# Mutating a minibinder against a group 1 truncated hemoglobin

A target histidine, flanked by aromatic side chains and hydrogen-bonded to a binder tyrosine, was the most distinctive residue of the modelled site on this group 1 truncated hemoglobin. Every structure and binding outcome described here was computed, and none was measured.

Target sequence: MKCFTYTQKLVVALLVMISLSACQSAPQSLYQRVGEQAGLERLVDAFINQIGQDDVVFHYFKQTNVSHFRTGFVSHLCDVLDGPCQYDGDSMVQIHTGMNINEHDFNHVVDLLIAAMDEVGIAHPVQNQILAKLAPMRSEIIKI

Starting 66-residue binder: DPLFFYFFFMPYMEPEDYENFVDFILENKDKISKKSFDTAVRQMKARLKNKDPKLLEKLLKRLGVI

Folding the sequences together gives this model.
Amino acid sequence: MKCFTYTQKLVVALLVMISLSACQSAPQSLYQRVGEQAGLERLVDAFINQIGQDDVVFHYFKQTNVSHFRTGFVSHLCDVLDGPCQYDGDSMVQIHTGMNINEHDFNHVVDLLIAAMDEVGIAHPVQNQILAKLAPMRSEIIKI
Amino acid sequence: DPLFFYFFFMPYMEPEDYENFVDFILENKDKISKKSFDTAVRQMKARLKNKDPKLLEKLLKRLGVI
């Protein structure tokens, strides 16, 4: 005997479709929380301004190409914060391998980034999640 | 180390930006440790070897490495 009617098979198929949709729901990425591309551009512009007001880091930054930094760092953060970007450049670890990295100098750069996040109004819990995404780089860079 | 902050920006440099980097090294030779100099050379090789090997050779000659 066929125990299942056509309508029962349709109900089961509909329930499966509903369950699949619910399982695909995901929370907002950090990229979305910071305002996506435009928000990252504001953050990086603020970071560049913080660097420009810092007597130590500006000395080295003024010798670099600001436009190349802006474009590259926006793309890098987009990737790190789970945005739609693929960072294909060298890792900070590879670049800094073999250097005696002073913890105070690294923390100084991080403080400028935090000031930039404050300036553009990123809420502190979101800032902490961003720093958590960047934290593995710190421990690897400083220990080398 | 005076090169640390410069290296922070290095991942975002294009090949043409390395002319200025070499100028900076040569202008500050007396302030750059042997260890930091060797690191700069290693990083420049890694960054340019496949992107612009002719520029890499030129810059290594300018630094006296080859």

That histidine, His76, met Tyr12 of the binder's aromatic-rich first helix. The second helix lay along target Tyr60, Gln63 and His68, and the third reached the stretch from Asp90 to Met99. Each round mutated the incumbent, the best design so far, and was compared with it. Mutated residues are the binder's, and their contact partners are the target's.

## Round 1: F5M

Phe5, in the first helix, rested against Val56, Val57, Tyr60, Asp105 and Val109. Methionine left predicted binding about the same and was not kept. Met5 held Val57 and Tyr60 and reached Ile51, suggesting that a flexible hydrophobic chain could replace the ring.

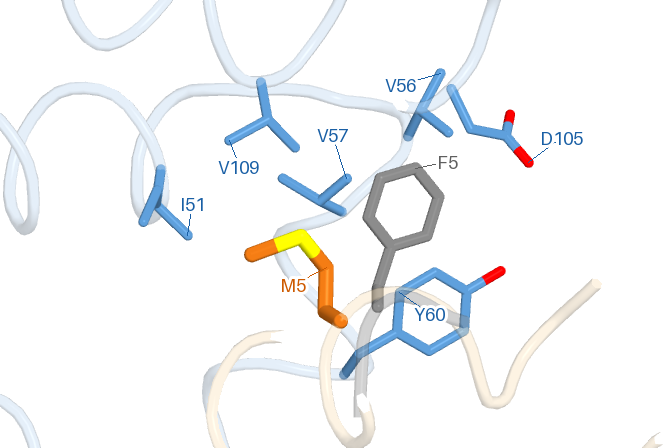
F5M near Ile51, Val57 and Tyr60, with the old side chain gray, the new one orange and target residues blue. Dashes in these pictures mark polar contacts in a single prediction; some don't hold up in repeat predictions, and the text doesn't count them.

## Round 2: D1F, F24M, R42E

Terminal Asp1 had no stable partner, second-helix Phe24 lay against Tyr60 and Gln63, and third-helix Arg42 hydrogen-bonded to the Thr97 backbone. The variant came out far behind in the prediction, with no reliable binding pose. Glutamate cannot donate arginine's hydrogen bond, but no single mutation could be blamed.

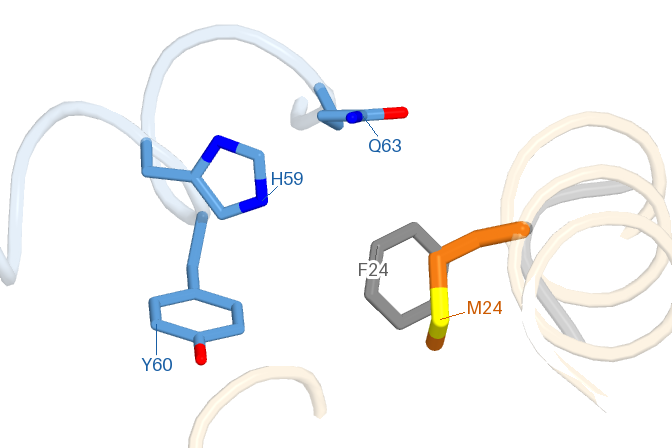
F24M, overlaid on the incumbent's pose, near His59, Tyr60 and Gln63.

## Round 3: F4L, Y6F, D17P

In the first helix, Phe4 contacted Ile101, Asp105 and Phe106, while Tyr6 touched Thr64 and bonded to the Gln63 backbone. Second-helix Asp17 bonded to His68. Together the mutations were predicted to weaken binding greatly. No dependable placement emerged, perhaps because hydrogen-bonding groups were removed or proline disturbed the helix.

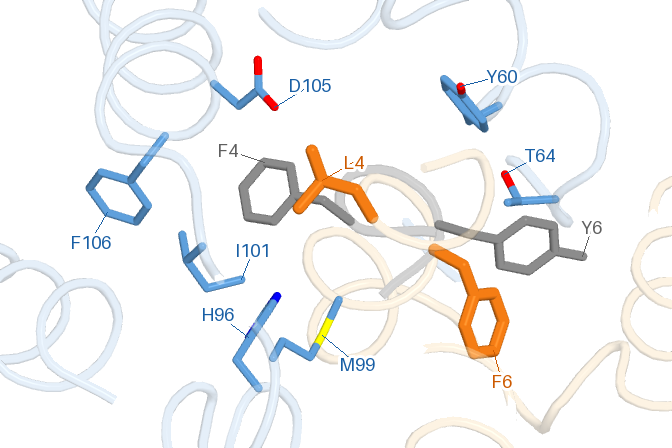
F4L and Y6F, overlaid on the incumbent's pose, near Tyr60, Thr64, Ile101 and Phe106.

## Round 4: P11A

Pro11, in the first helix, sat against Met92 and Ile95. The alanine variant finished about level in the prediction and was set aside. Ala11 only grazed these residues, Tyr87 and Asp90, so proline's packing appeared dispensable.

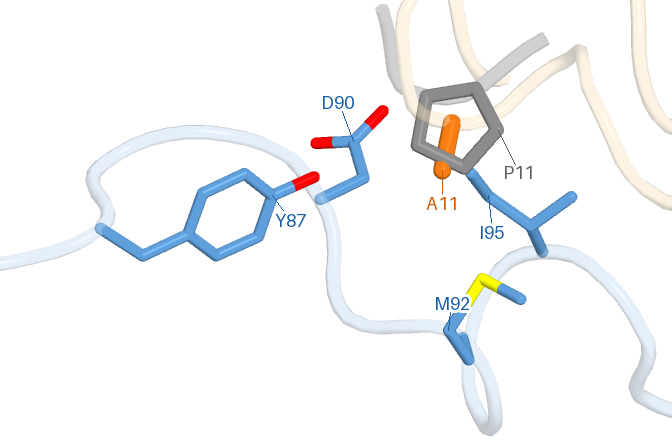
P11A near Tyr87, Asp90, Met92 and Ile95.

## Round 5: F5M, N20H, Q43K

Phe5 occupied the patch around Val57, second-helix Asn20 brushed Gln63, and third-helix Gln43 bonded to the Gln94 and Ile95 backbones. This combination was a far better predicted binder and became the incumbent.

Met5 again reached Ile51. His20 bonded to the Gln63 backbone and contacted Thr64, while Lys43 added a bond to the Thr97 backbone and leaned on Met99. Lysine's ammonium group suits clustered carbonyls. Since F5M alone had been neutral, the gain probably involved one or both of the other mutations.

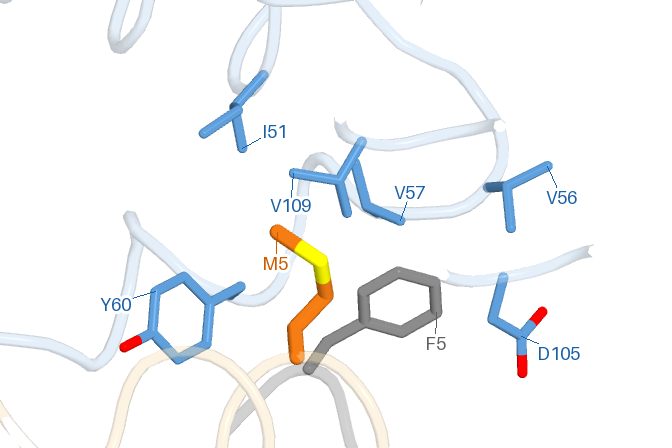
F5M near Ile51, Val57, Tyr60 and Val109.

## Round 6: F9A

Phe9, in the first helix, nestled among Phe47, Ile51, Tyr60 and Phe69. Alanine was predicted to weaken binding. It touched only Thr64, presumably leaving this hydrophobic pocket underfilled.

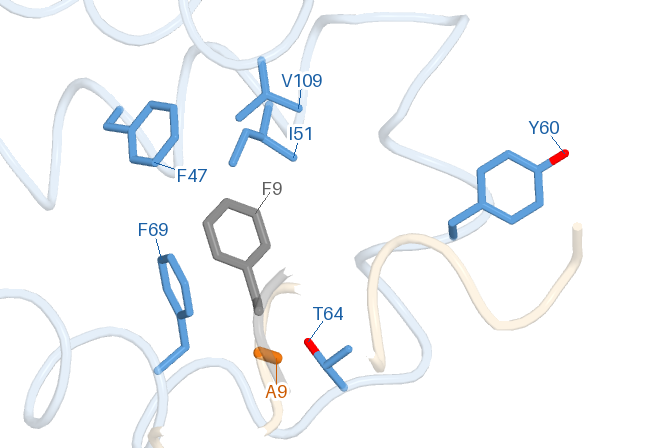
F9A near Phe47, Ile51, Tyr60, Thr64 and Phe69.

## Round 7: E16D, H20Y, K43R

Second-helix Glu16 bonded to His68, His20 to the Gln63 backbone, and Lys43 to the backbones of Gln94, Ile95 and Thr97. The variant came out behind in the prediction. The shorter Asp16 scarcely reached His68, Tyr20 met Gln63 without a hydrogen bond, and Arg43 lost Thr97. Any of these losses could have contributed.

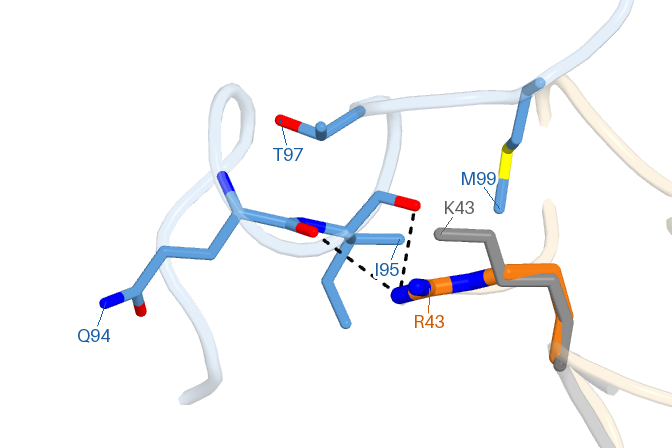
K43R near Gln94, Ile95, Thr97 and Met99.

## Round 8: F24N

Phe24 lay against His59 and Gln63. Asparagine gave a poorer predicted binder. Asn24 shifted to Tyr60 and bonded to its backbone, which apparently did not compensate for losing the broad nonpolar ring.

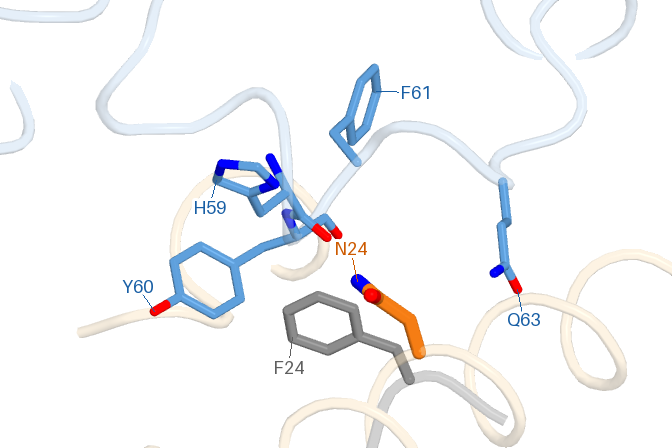
F24N near His59, Tyr60 and Gln63.

## Round 9: P11Y

Pro11 now touched Met92, Ile95 and His96. With tyrosine, the design fell far behind in the prediction and could not be docked with confidence. Because alanine had been tolerated, crowding by the large ring was a likely cause.

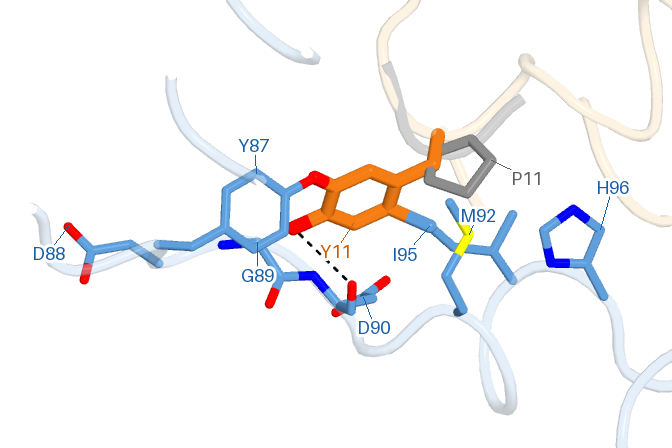
P11Y near Tyr87, Met92, Ile95 and His96.

## Round 10: K43R

Lys43 bonded to the Gln94, Ile95 and Thr97 backbones and rested on Met99. Arginine alone was predicted to weaken binding. It kept all these partners, so its own contacts did not explain the decline, although binder Tyr6 lost a hydrogen bond to Thr64.

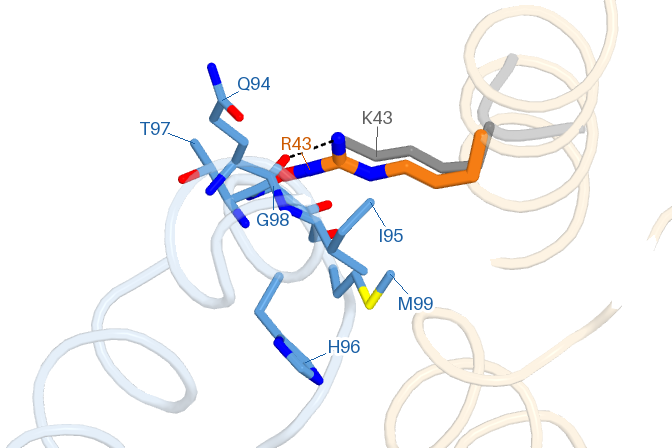
K43R beside the target stretch from Gln94 to Met99.

## Round 11: F4M

Phe4 contacted Val57, Asp105 and Val109. The methionine variant was a much poorer predicted binder. Met4 touched Ile101 and Asp105 but neither valine, and binder Met5 lost Ile51. A rigid ring here may help seat the first helix.

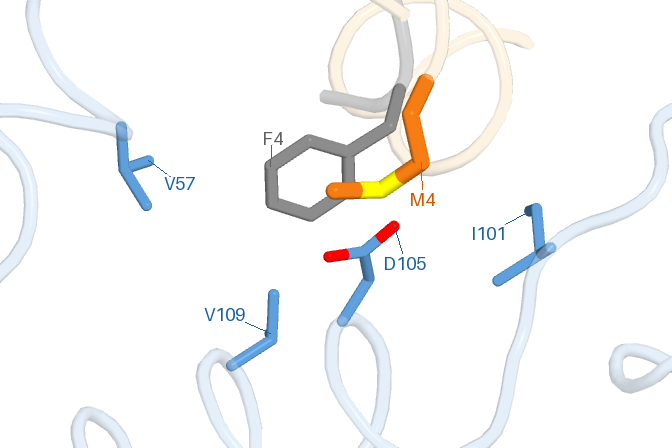
F4M near Val57, Ile101, Asp105 and Val109.

## Round 12: H20F, R42E, K43Q

His20 bonded to the Gln63 backbone, Arg42 grazed Gly98, and Lys43 engaged the backbone from Gln94 to Thr97. Predicted binding weakened sharply. Phe20 made only glancing contact, Glu42 had no stable partner, and Gln43 bonded only to Ile95. The loss of hydrogen-bond donors and positive charge was a plausible collective cause.

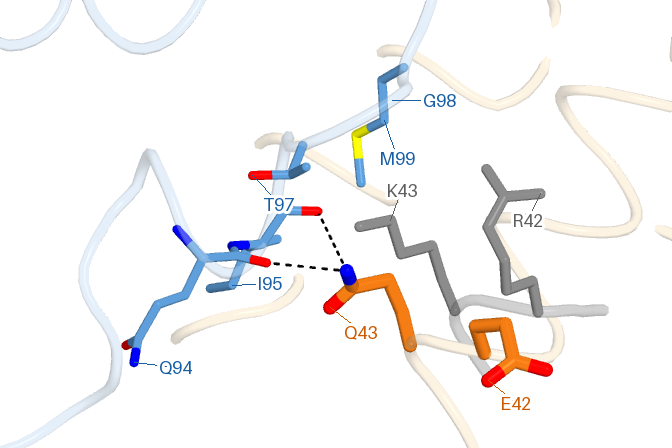
K43Q and R42E near Gln94, Ile95, Thr97 and Gly98.

## Round 13: P11A

Pro11 still sat against Met92, Ile95 and His96. Alanine came out ahead in the prediction, and this variant became the incumbent, retaining F5M, N20H and Q43K.

Ala11 hardly touched the target, while binder Arg42 gained a bond to the Gly98 backbone and Lys43 lost its bond to Gln94. Removing proline may have let the helix settle differently. The same mutation had been neutral in round 4, so its benefit seemed to depend on the surrounding sequence.

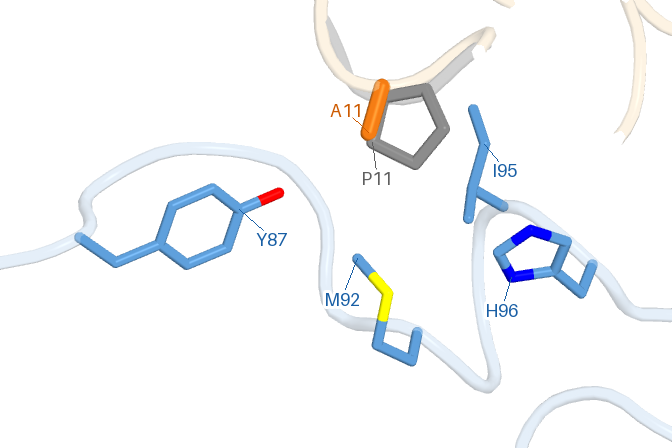
P11A near Tyr87, Met92, Ile95 and His96.

## Round 14: Y6P, F7W, K35E

Tyr6 rested on Tyr60, its neighbor Phe7 on Met99, and third-helix Lys35 brushed Asn100. The result was a far poorer predicted binder without a credible pose. Proline may have distorted the first helix, although the bulkier ring and the charge reversal could not be excluded.

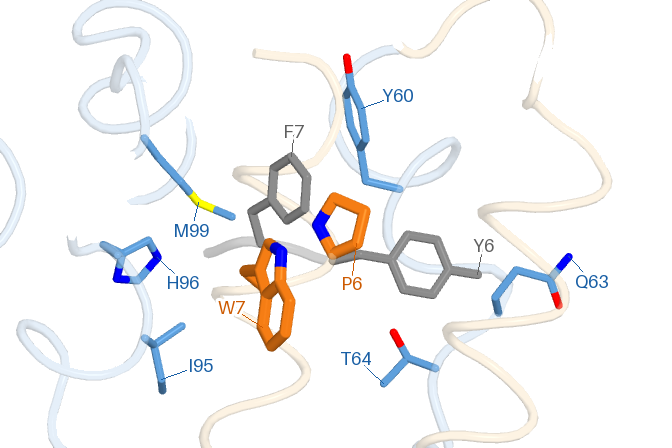
F7W and Y6P near Tyr60, Gln63, His96 and Met99.

## Round 15: F7D

Phe7 lay against Met99. Aspartate was predicted to weaken binding severely, and no convincing complex formed. A short, charged side chain was probably a poor match for methionine's nonpolar surface.

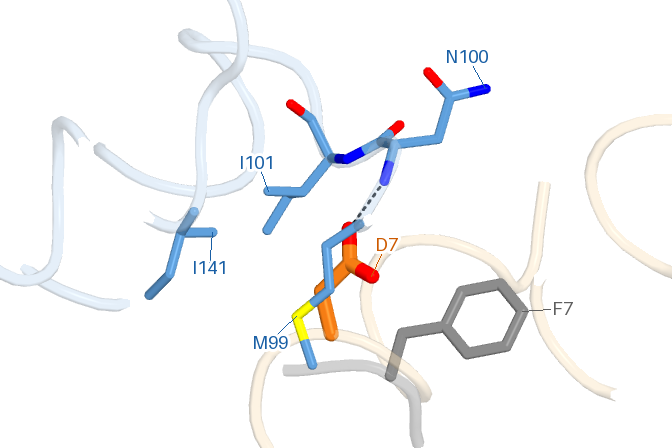
F7D near Met99, Asn100, Ile101 and Ile141.

## Round 16: F8S, F9A, E16K

In the first helix, Phe8 contacted Ile101, Phe106, Val109 and Ile141, and Phe9 met Phe47, Tyr60 and Phe69. Glu16 bonded to His68. The variant trailed far behind in the prediction, its pose uncertain. F9A had already been unfavorable alone, and removing the adjacent ring probably compounded the loss; the role of E16K was unresolved.

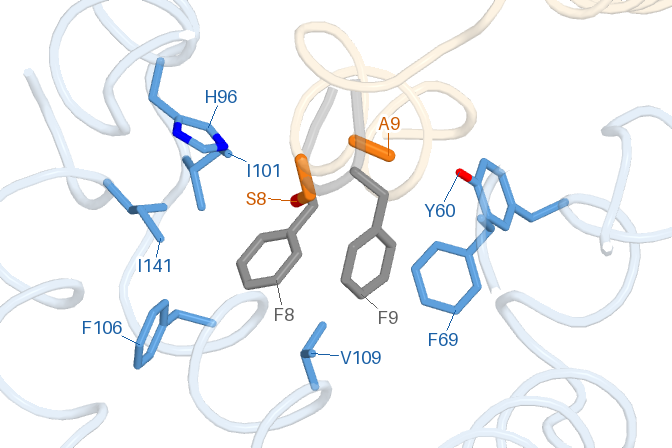
F9A and F8S, overlaid on the incumbent's pose, near Tyr60, Phe69, Phe106 and Val109.

## Round 17: Y6H, E16S, T39H

Tyr6 touched Tyr60, Glu16 bonded to His68, and third-helix Thr39 contacted Met99. These mutations gave a much poorer predicted binder. His6 and His39 gained bonds to the Tyr60 and Ile95 backbones, respectively, but Ser16 lost His68 and binder Phe8 lost Ile101 and Phe106. The new bonds apparently failed to offset these losses.

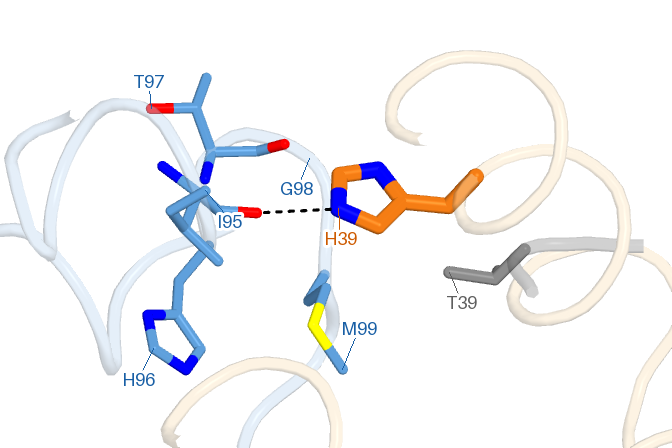
T39H beside the target stretch from Ile95 to Met99.

## Round 18: K43L

Lys43 bonded to the Ile95 and Thr97 backbones and leaned on Met99. Leucine put the design far behind in the prediction. It only packed against Ile95, and its inability to donate side-chain hydrogen bonds was the likely reason.

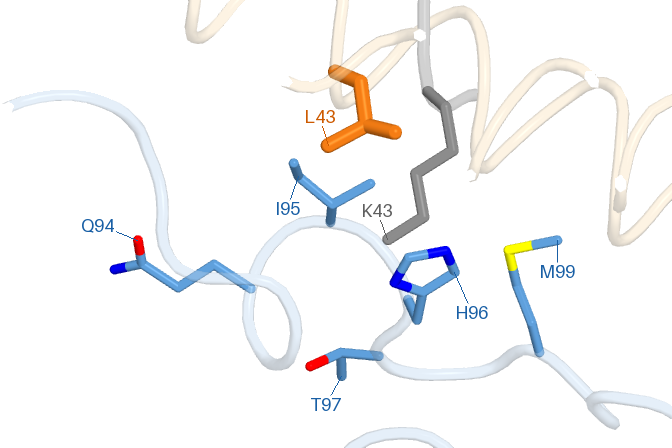
K43L near Ile95, Thr97 and Met99.

## Round 19: F4A, F8Y, E14Q

Phe4 contacted Ile101, Asp105 and Val109, Phe8 filled the pocket by Phe106 and Ile141, and loop residue Glu14 touched His68. The set was predicted to weaken binding greatly. Gln14 kept His68, but Ala4 retained only Ile101 and Tyr8 packed only against His96. Lost hydrophobic packing probably mattered, though the mutations were not separated.

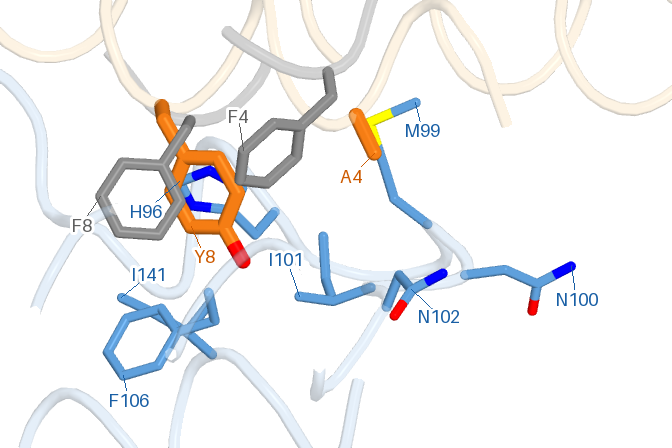
F8Y and F4A near His96, Ile101, Phe106 and Ile141.

## What the predictions favor

The best design came from round 13 and carried F5M, P11A, N20H and Q43K. It was a far better predicted binder than the starting design, with a confidently modelled interface.

Final sequence: DPLFMYFFFMAYMEPEDYEHFVDFILENKDKISKKSFDTAVRKMKARLKNKDPKLLEKLLKRLGVI

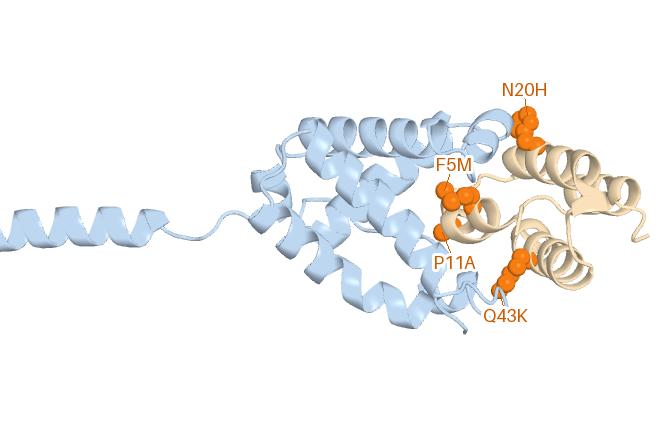
The final complex, with the target pale blue, the binder pale orange and side chains that differ from the start as orange spheres.

The predictions favored a hydrophobic first helix. Binder Phe4 and Phe8 covered the target surface around Ile101 and Val109, Phe7 met Met99, and Phe9 fitted between Phe47 and Phe69. Position 5 accepted methionine or phenylalanine, while position 11 did best with small alanine. Binder Tyr12 held target His76 but was never varied, nor was Arg47, which formed a salt bridge with Asp90.

Around this core, the models preferred lysine at position 43, donating hydrogen bonds to the target's Ile95 and Thr97 backbones, and phenylalanine at 24 against Gln63. His20 beside Gln63, Arg42 near Gly98, and acidic residues at 16 and 17 facing His68 were supported only by combined mutations. The predictions argued against replacing the ring at 4, placing a charge at 7, shrinking 9, adding bulk at 11, and using leucine or even arginine at 43.